# Side-chain changes in a minibinder against a class A beta-lactamase-like protein

The target, a beta-lactamase class A-like protein from the Microgenomates group: MTVQSADIQDFGTGSIRYDPPGSVYAIKTLAKLAIEQSDNTAAYVLGTYTVGFEKIQALMGEWGLTQTDMVNNKTSNRDISILFEKIYKGEITNEASTQEILAFFKDTDFEDRLPALLPKTVSVYHKIGNEIAIMHDAGFVTDGKTTYYIGVFTNDITDEEETIKIIAEISKLVYDYLRR

The starting binder, 71 residues long: SIGKADIILPSFDDDDDDDEQEELEQLGRFIQRILNSDAKLTLEEIREMIREFIENPDGFDAEELIARFAR

In silico complex, binder last:
């Protein structure tokens, strides 16, 4: 995929906005950047040109994501939990592609929320979200024997650093609860 | 300062029994209730309230506990 100057989403997170216009990316590279860096340009290009928002919306309906609206950029904690469960159970694509997608969620640029206080022996597969006065982190946590979803969505925030710490603390307390 | 929160915690394991799933749901609702209360709670107060829930999940009342820390 070729990313033109008009395609650049020059806000928030990601690295593509700093690359020269006309740069060329493989589709898997766009998916990796969209997930690992929360790259807004990669997400825009994938949604607009590669797949199309209408096809994505139809698929969301097939998966029961009834609170997710790709045109209006709307989703919910509940819908994200359904999506992560389908990924975890291998219900969205073949095994090889599922493992590639999971790798993107595991080692992100944003390990300071859900994963920050957990032991290194625990794997966290997650995706952050940032908007004005909105922060979240959502995904699943596994030690190889037990697996649970955790989604923490916040809005109307006034202190991002405090919110990051609270999300990390919530994640640690849930983990400790399950180990009691 | 964190505003409002929405928290859910479903288990993905098929072999979890109904009691364990219910406890996770109760924990999620409890944390959400604390974070969304009108009481201005510090991080340490929130941690202590969650610790009390963990120690006695069956007898816990979030509204009673919030009222105690708000006094």
């Amino acid at each position: 995929m070729t990313v033109q100057s008009a395609d650049i989403q020059d806000f928030g997170t990601g690295s593509i906005r700093y690359d020269p216009p006309g740069s060329v990316y493989a589709i898997k590279t766009l998916a990796k950047l969209a997930i690992e860096q929360s790259d807004n340009t990669a997400a825009y290009v994938l949604g607009t040109y590669t797949v199309g928002f209408e096809k994505i919306q139809a698929l969301m309906g097939e998966w029961g994501l009834t609170q997710t609206d790709m045109v209006n950029n709307k989703t919910s904690n509940r819908d994200i939990s359904i999506l992560f469960e389908k990924i975890y159970k291998g219900e969205i694509t073949n095994e090889a592609s599922t493992q590639e997608i999971l790798a993107f969620f595991k080692d992100t640029d944003f390990e300071d929320r859900l994963p920050a206080l957990l032991p290194k022996t625990v794997s966290v597969y997650h995706k952050i979200g940032n908007e004005i006065a909105i922060m979240h982190d959502a995904g699943f946590v596994t030690d190889g024997k037990t697996t649970y979803y955790i989604g923490v969505f916040t809005n109307d925030i006034t202190d991002e650093e405090e919110t990051i710490k609270i999300i990390a603390e919530i994640s640690k307390l849930v983990y400790d609860y399950l180990r009691r | 300062s964190i505003g409002k929160a929405d928290i859910i915690l479903p288990s993905f394991d098929d072999d979890d029994d109904d009691d364990e799933q219910e406890e996770l749901e109760q924990l999620g609702r409890f944390i959400q209730r604390i974070l969304n209360s009108d009481a201005k709670l510090t991080l340490e107060e929130i941690r202590e309230m969650i610790r009390e829930f963990i120690e006695n999940p069956d007898g816990f009342d979030a509204e009673e506990l919030i009222a105690r820390f708000a006094r």

In the starting complex, a binder strand pairs with the target strand running from Thr147 to Asn155, while two binder helices lie against the target helix spanning Glu162 to Leu178. Residues numbered 77 or higher here belong to the target, and lower numbers to the binder.

All structures and effects on binding come from calculation, and none from measurement. Each design makes one change to the reference, the best binder so far.

## p.Glu23Val

What happens when valine replaces this glutamate in the binder's first helix? The change is predicted to be neutral. Glu23 lies against target Tyr177, hydrogen-bonds to it and forms a salt bridge with Arg180. Valine keeps only the nonpolar contact with the tyrosine, suggesting that the polar links add little overall.

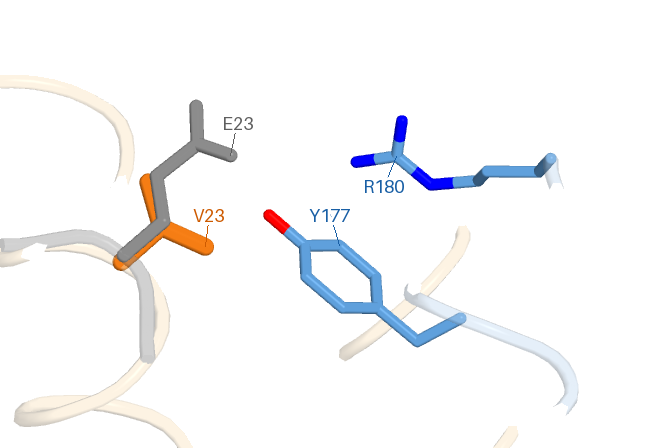
The p.Glu23Val change, with the old side chain in gray, the new one in orange, and target Tyr177 and Arg180 in blue. Dashes in these pictures mark polar contacts in a single prediction; a bond that most other predictions lack is treated as absent in the text.

## p.Ile2Val

Does a smaller branched residue suit the binder's opening loop? Valine performs about as well as isoleucine in silico. It still touches target Thr163 and Ile166 and trades Glu162 for Thr154, so either side chain seems able to cover this patch.

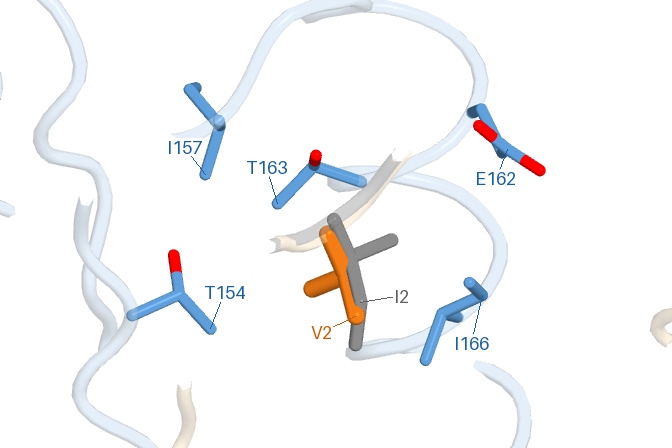
The p.Ile2Val change among target Thr154, Ile157, Glu162, Thr163 and Ile166.

## p.Leu24Met

How does flexible methionine fare in place of this first-helix leucine? Predicted binding is essentially unchanged. Leucine meets target Leu178, and methionine reaches Tyr148 as well, but the added contact brings no evident advantage.

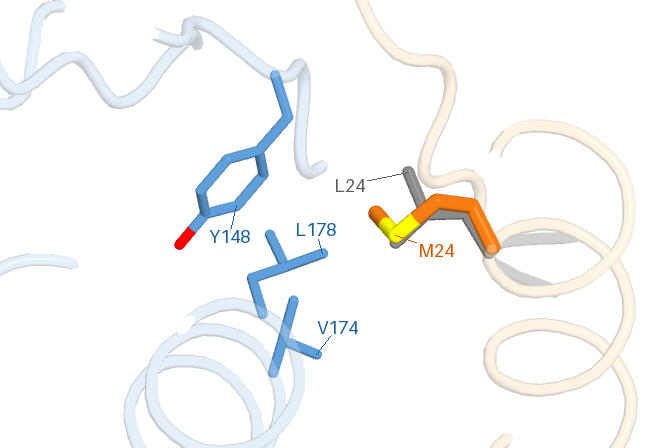
The p.Leu24Met change near target Tyr148, Val174 and Leu178.

## p.Glu23Gln

What if position 23 keeps its shape but loses its charge? The prediction is neutral. Glutamine still rests against target Tyr177 and hydrogen-bonds to it, but has no salt bridge to Arg180. Together with valine, it implies that the charge is dispensable.

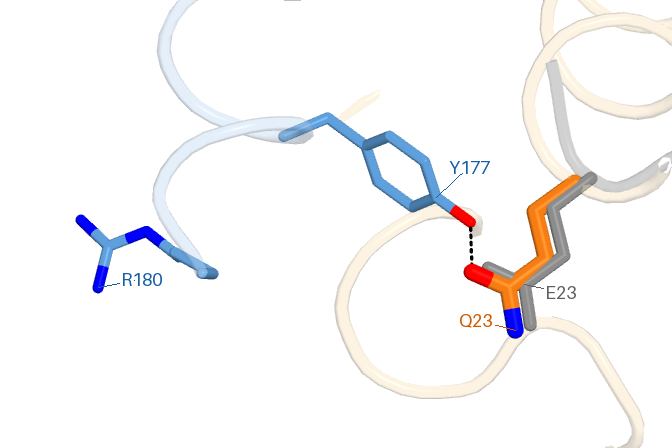
The p.Glu23Gln change beside target Tyr177 and Arg180.

## p.Ile7Val

What comes of trimming an isoleucine in the binder's strand? The design ties with the reference in silico. Ile7 only grazes target Asn77, Gly151, Val152 and Ile170. Valine settles against Val152, and binder Asp6 gains close contact with Asn77. Isoleucine and valine both favor strands, which may explain the even exchange.

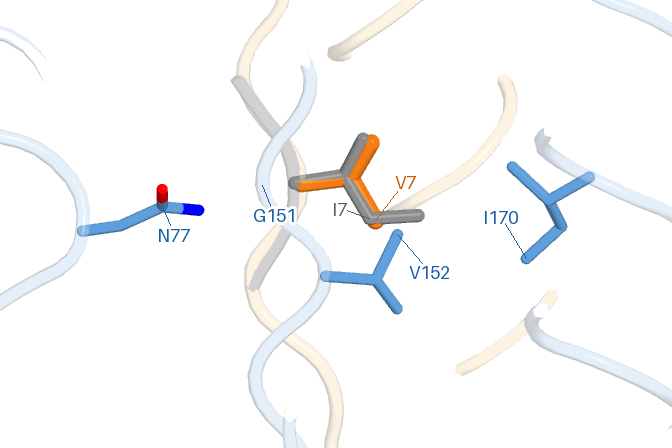
The p.Ile7Val change with target Asn77, Gly151, Val152 and Ile170.

## p.Leu27Pro

How does the first helix respond to proline at position 27? The change is predicted to impair binding and is discarded. Leucine sits against target Val174 and Tyr177, whereas the proline design cannot be placed reliably on the target, leaving its contacts unknown. Proline lacks the amide hydrogen needed for helical hydrogen bonding, so a disrupted helix is a plausible cause.

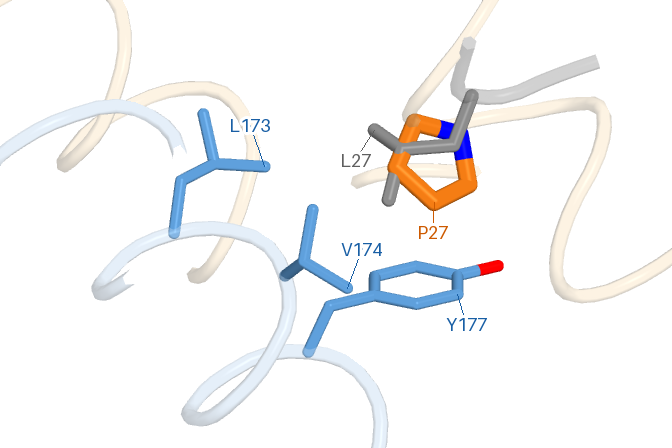
The site of p.Leu27Pro, with target Leu173, Val174 and Tyr177.

## p.Lys4Asn

Does a short amide in place of this strand lysine make a difference? No appreciable effect is predicted. Both residues pair with target Asn155 through the backbone, and asparagine adds side-chain hydrogen bonds to Asn155 and Asp156. These may merely replace bonds that the same groups otherwise make with water.

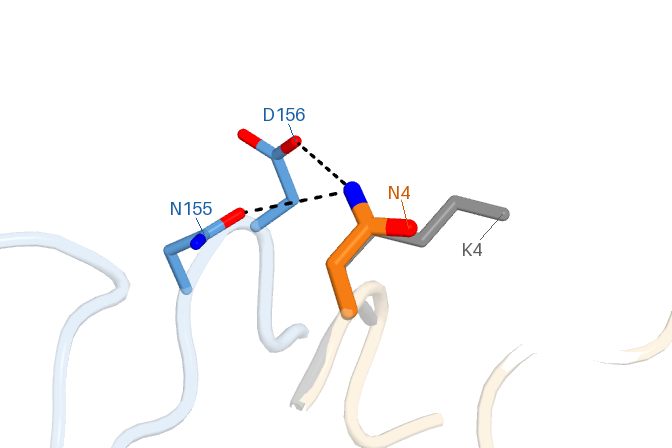
The p.Lys4Asn change next to target Asn155 and Asp156.

## p.Leu27Met

What does methionine do at position 27? It is predicted to be neutral. Like leucine, it contacts target Val174 and Tyr177. Both are hydrophobic and comfortable in a helix, consistent with proline's difficulty lying in the backbone.

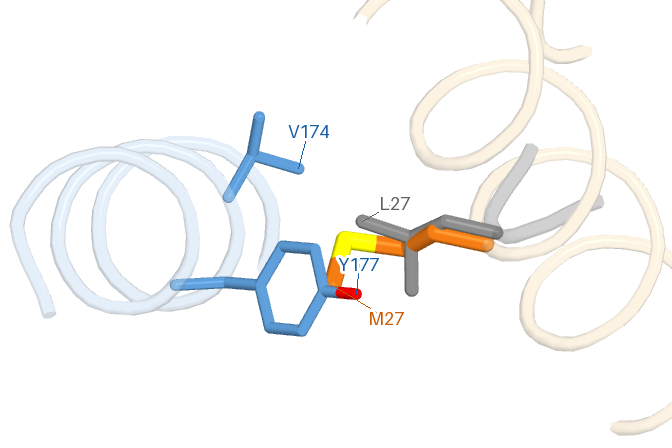
The p.Leu27Met change beside target Val174 and Tyr177.

## p.Arg47His

How does histidine compare with arginine in the binder's second helix? The two come out about level in silico. Arginine's salt bridge to target Glu169 gives way to a hydrogen bond, and histidine leans against Glu169 and Leu173. The new contacts may offset the lost charge pair.

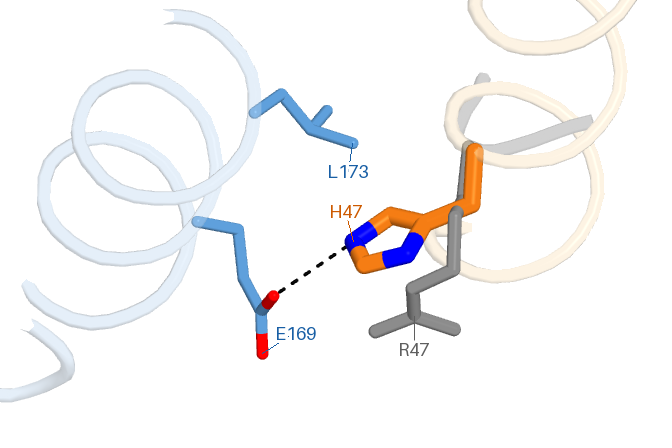
The p.Arg47His change near target Glu169 and Leu173.

## p.Pro10Arg

What follows when arginine replaces the proline in the binder's strand? The change is predicted to improve binding, and this design replaces the starting binder as the reference.

Pro10 rests against target Tyr149 and shares a backbone hydrogen bond with it. Arginine keeps that bond but gives up the side-chain contact. It lies along target Ser81, hydrogen-bonds to its side chain and backbone, and forms a salt bridge with Glu85. The gain probably reflects a long, positive side chain reaching a polar, acidic patch, although freeing the strand from proline's constraints could also contribute.

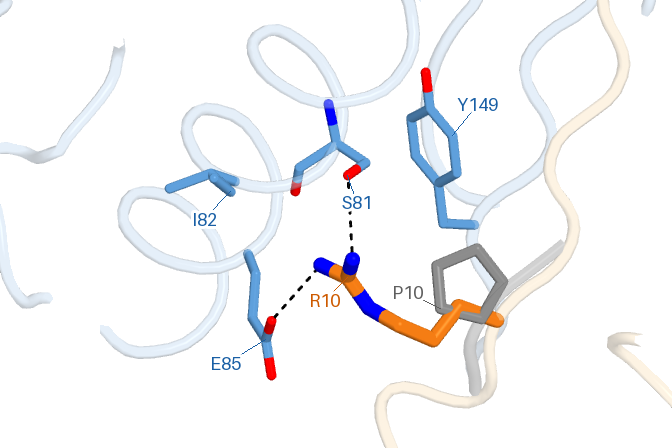
The p.Pro10Arg change among target Ser81, Ile82, Glu85 and Tyr149.

## p.Asp6Asn

With Arg10 in place, does removing a negative charge from the strand matter? The computed effect is negligible. Backbone hydrogen bonds to target Asn77 and Phe153 persist, while the side chain goes from touching Asn77 to hydrogen-bonding with it. This position seems to work mainly through its backbone.

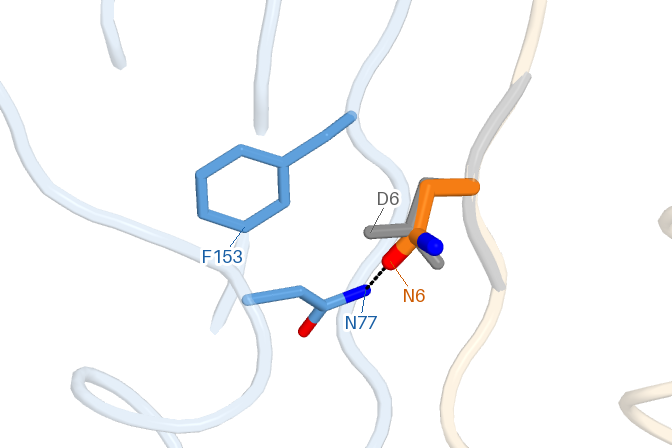
The p.Asp6Asn change with target Asn77 and Phe153.

## p.Ser1Asn

What about asparagine as the binder's first residue? This change is predicted to be neutral. Serine's backbone-to-backbone bond with target Thr158 disappears, but other hydrogen bonds from the binder's backbone to Thr158 and Glu162 remain. A chain end may be flexible enough to adjust at little cost.

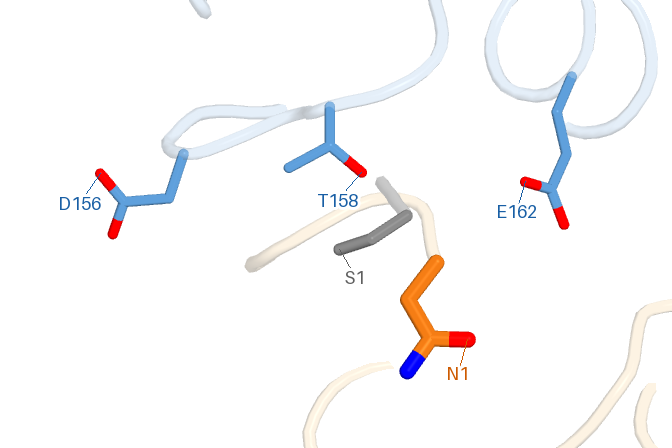
The p.Ser1Asn change near target Asp156, Thr158 and Glu162.

## p.Ile2Val with Arg10

Does valine at position 2 behave differently alongside Arg10? It again roughly matches the reference in silico. Isoleucine and valine both touch target Thr163 and Ile166 here, so the extra carbon appears to add little.

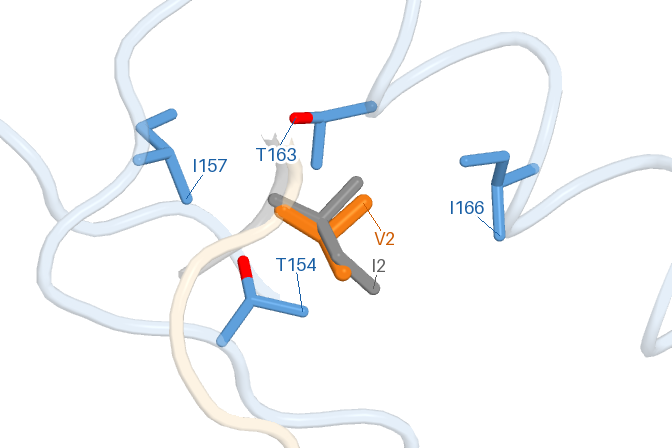
The p.Ile2Val change beside target Thr154, Ile157, Thr163 and Ile166.

## p.Ile54Ala

What happens when this bulky residue in the second helix shrinks to alanine? The design outperforms the reference in silico and takes its place, carrying both Arg10 and Ala54.

Ile54 contacts target Tyr177, while alanine meets both Tyr177 and Arg180. Elsewhere, binder Ile50 and Phe53 gain contact with Tyr177, and binder Leu35 with target Ile170. There are losses too: binder Leu43 leaves Ile166, Arg47 loses its salt bridge to Glu169, and Arg10 no longer bonds to the backbone of Ser81. A reasonable inference is that removing bulk lets the binder's helices settle more snugly around Tyr177, though no single contact can be credited.

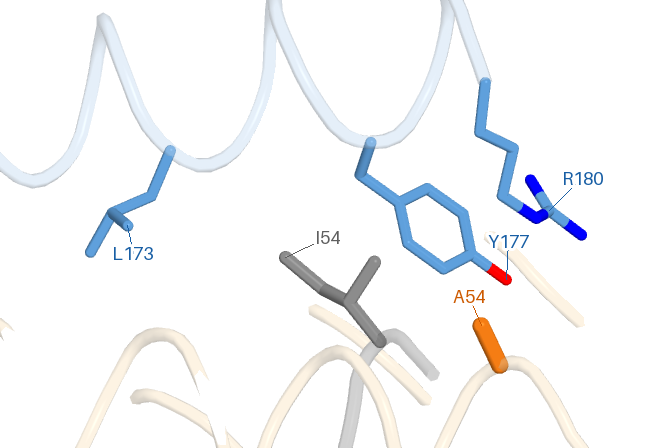
The p.Ile54Ala change with target Leu173, Tyr177 and Arg180.

## p.Ile2Val with Arg10 and Ala54

How does valine at position 2 fare in this rearranged interface? It is predicted to be neutral, so Ile2 stays. Valine keeps target Thr163 and Ile166 but loses Glu162, while binder Ile7 shifts from target Val152 to Ile170. These small adjustments apparently balance out.

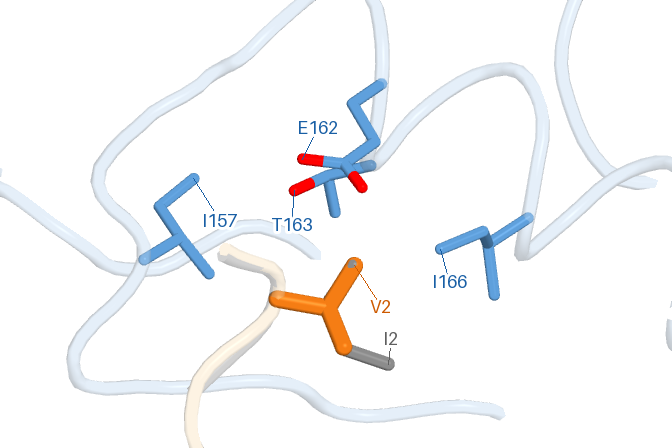
The p.Ile2Val change among target Ile157, Glu162, Thr163 and Ile166.

## The design with p.Pro10Arg and p.Ile54Ala

The best design overall carries these two changes. It far outperforms the starting binder in silico, and its interface is predicted with confidence.

Its sequence: SIGKADIILRSFDDDDDDDEQEELEQLGRFIQRILNSDAKLTLEEIREMIREFAENPDGFDAEELIARFAR

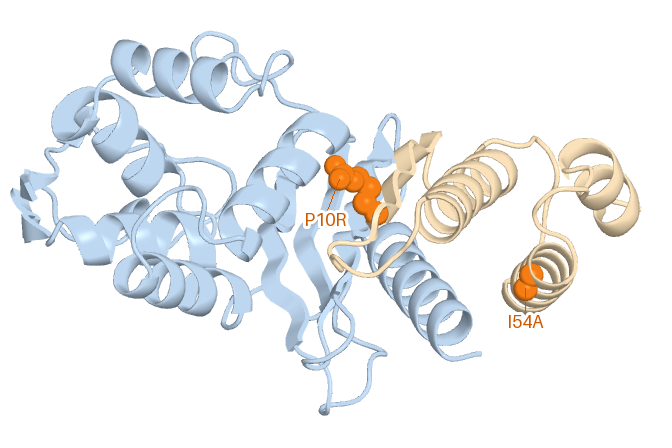
The whole final complex, with the target in pale blue, the binder in pale orange and the changed side chains, Arg10 and Ala54, as orange spheres.

So what does this target want from a binder? The predictions favor a strand whose backbone, at binder positions 4, 6, 8 and 10, pairs with target Asn155, Phe153, Gly151 and Tyr149. At position 10 they prefer arginine, long and positive enough to pair with target Glu85, over proline. Binder Ile8 and Leu9 add hydrophobic contacts, and Phe12 nestles among target Phe84, Tyr88, Phe140 and Tyr149, although no design tests these three positions.

Along the target helix, the predictions favor a nonpolar face: binder Ile31 and Leu35 against Ile170, and binder Leu27, Ile50 and Phe53 around Tyr177, with a small residue at position 54. Position 27 accepts either leucine or methionine, and position 2 either isoleucine or valine.

The things to avoid, on this computed evidence, are proline at helical position 27 and isoleucine's bulk at 54. Extra side-chain hydrogen bonds at positions 4 and 6 bring no predicted gain, and the starting salt bridges at 23 and 47 appear replaceable.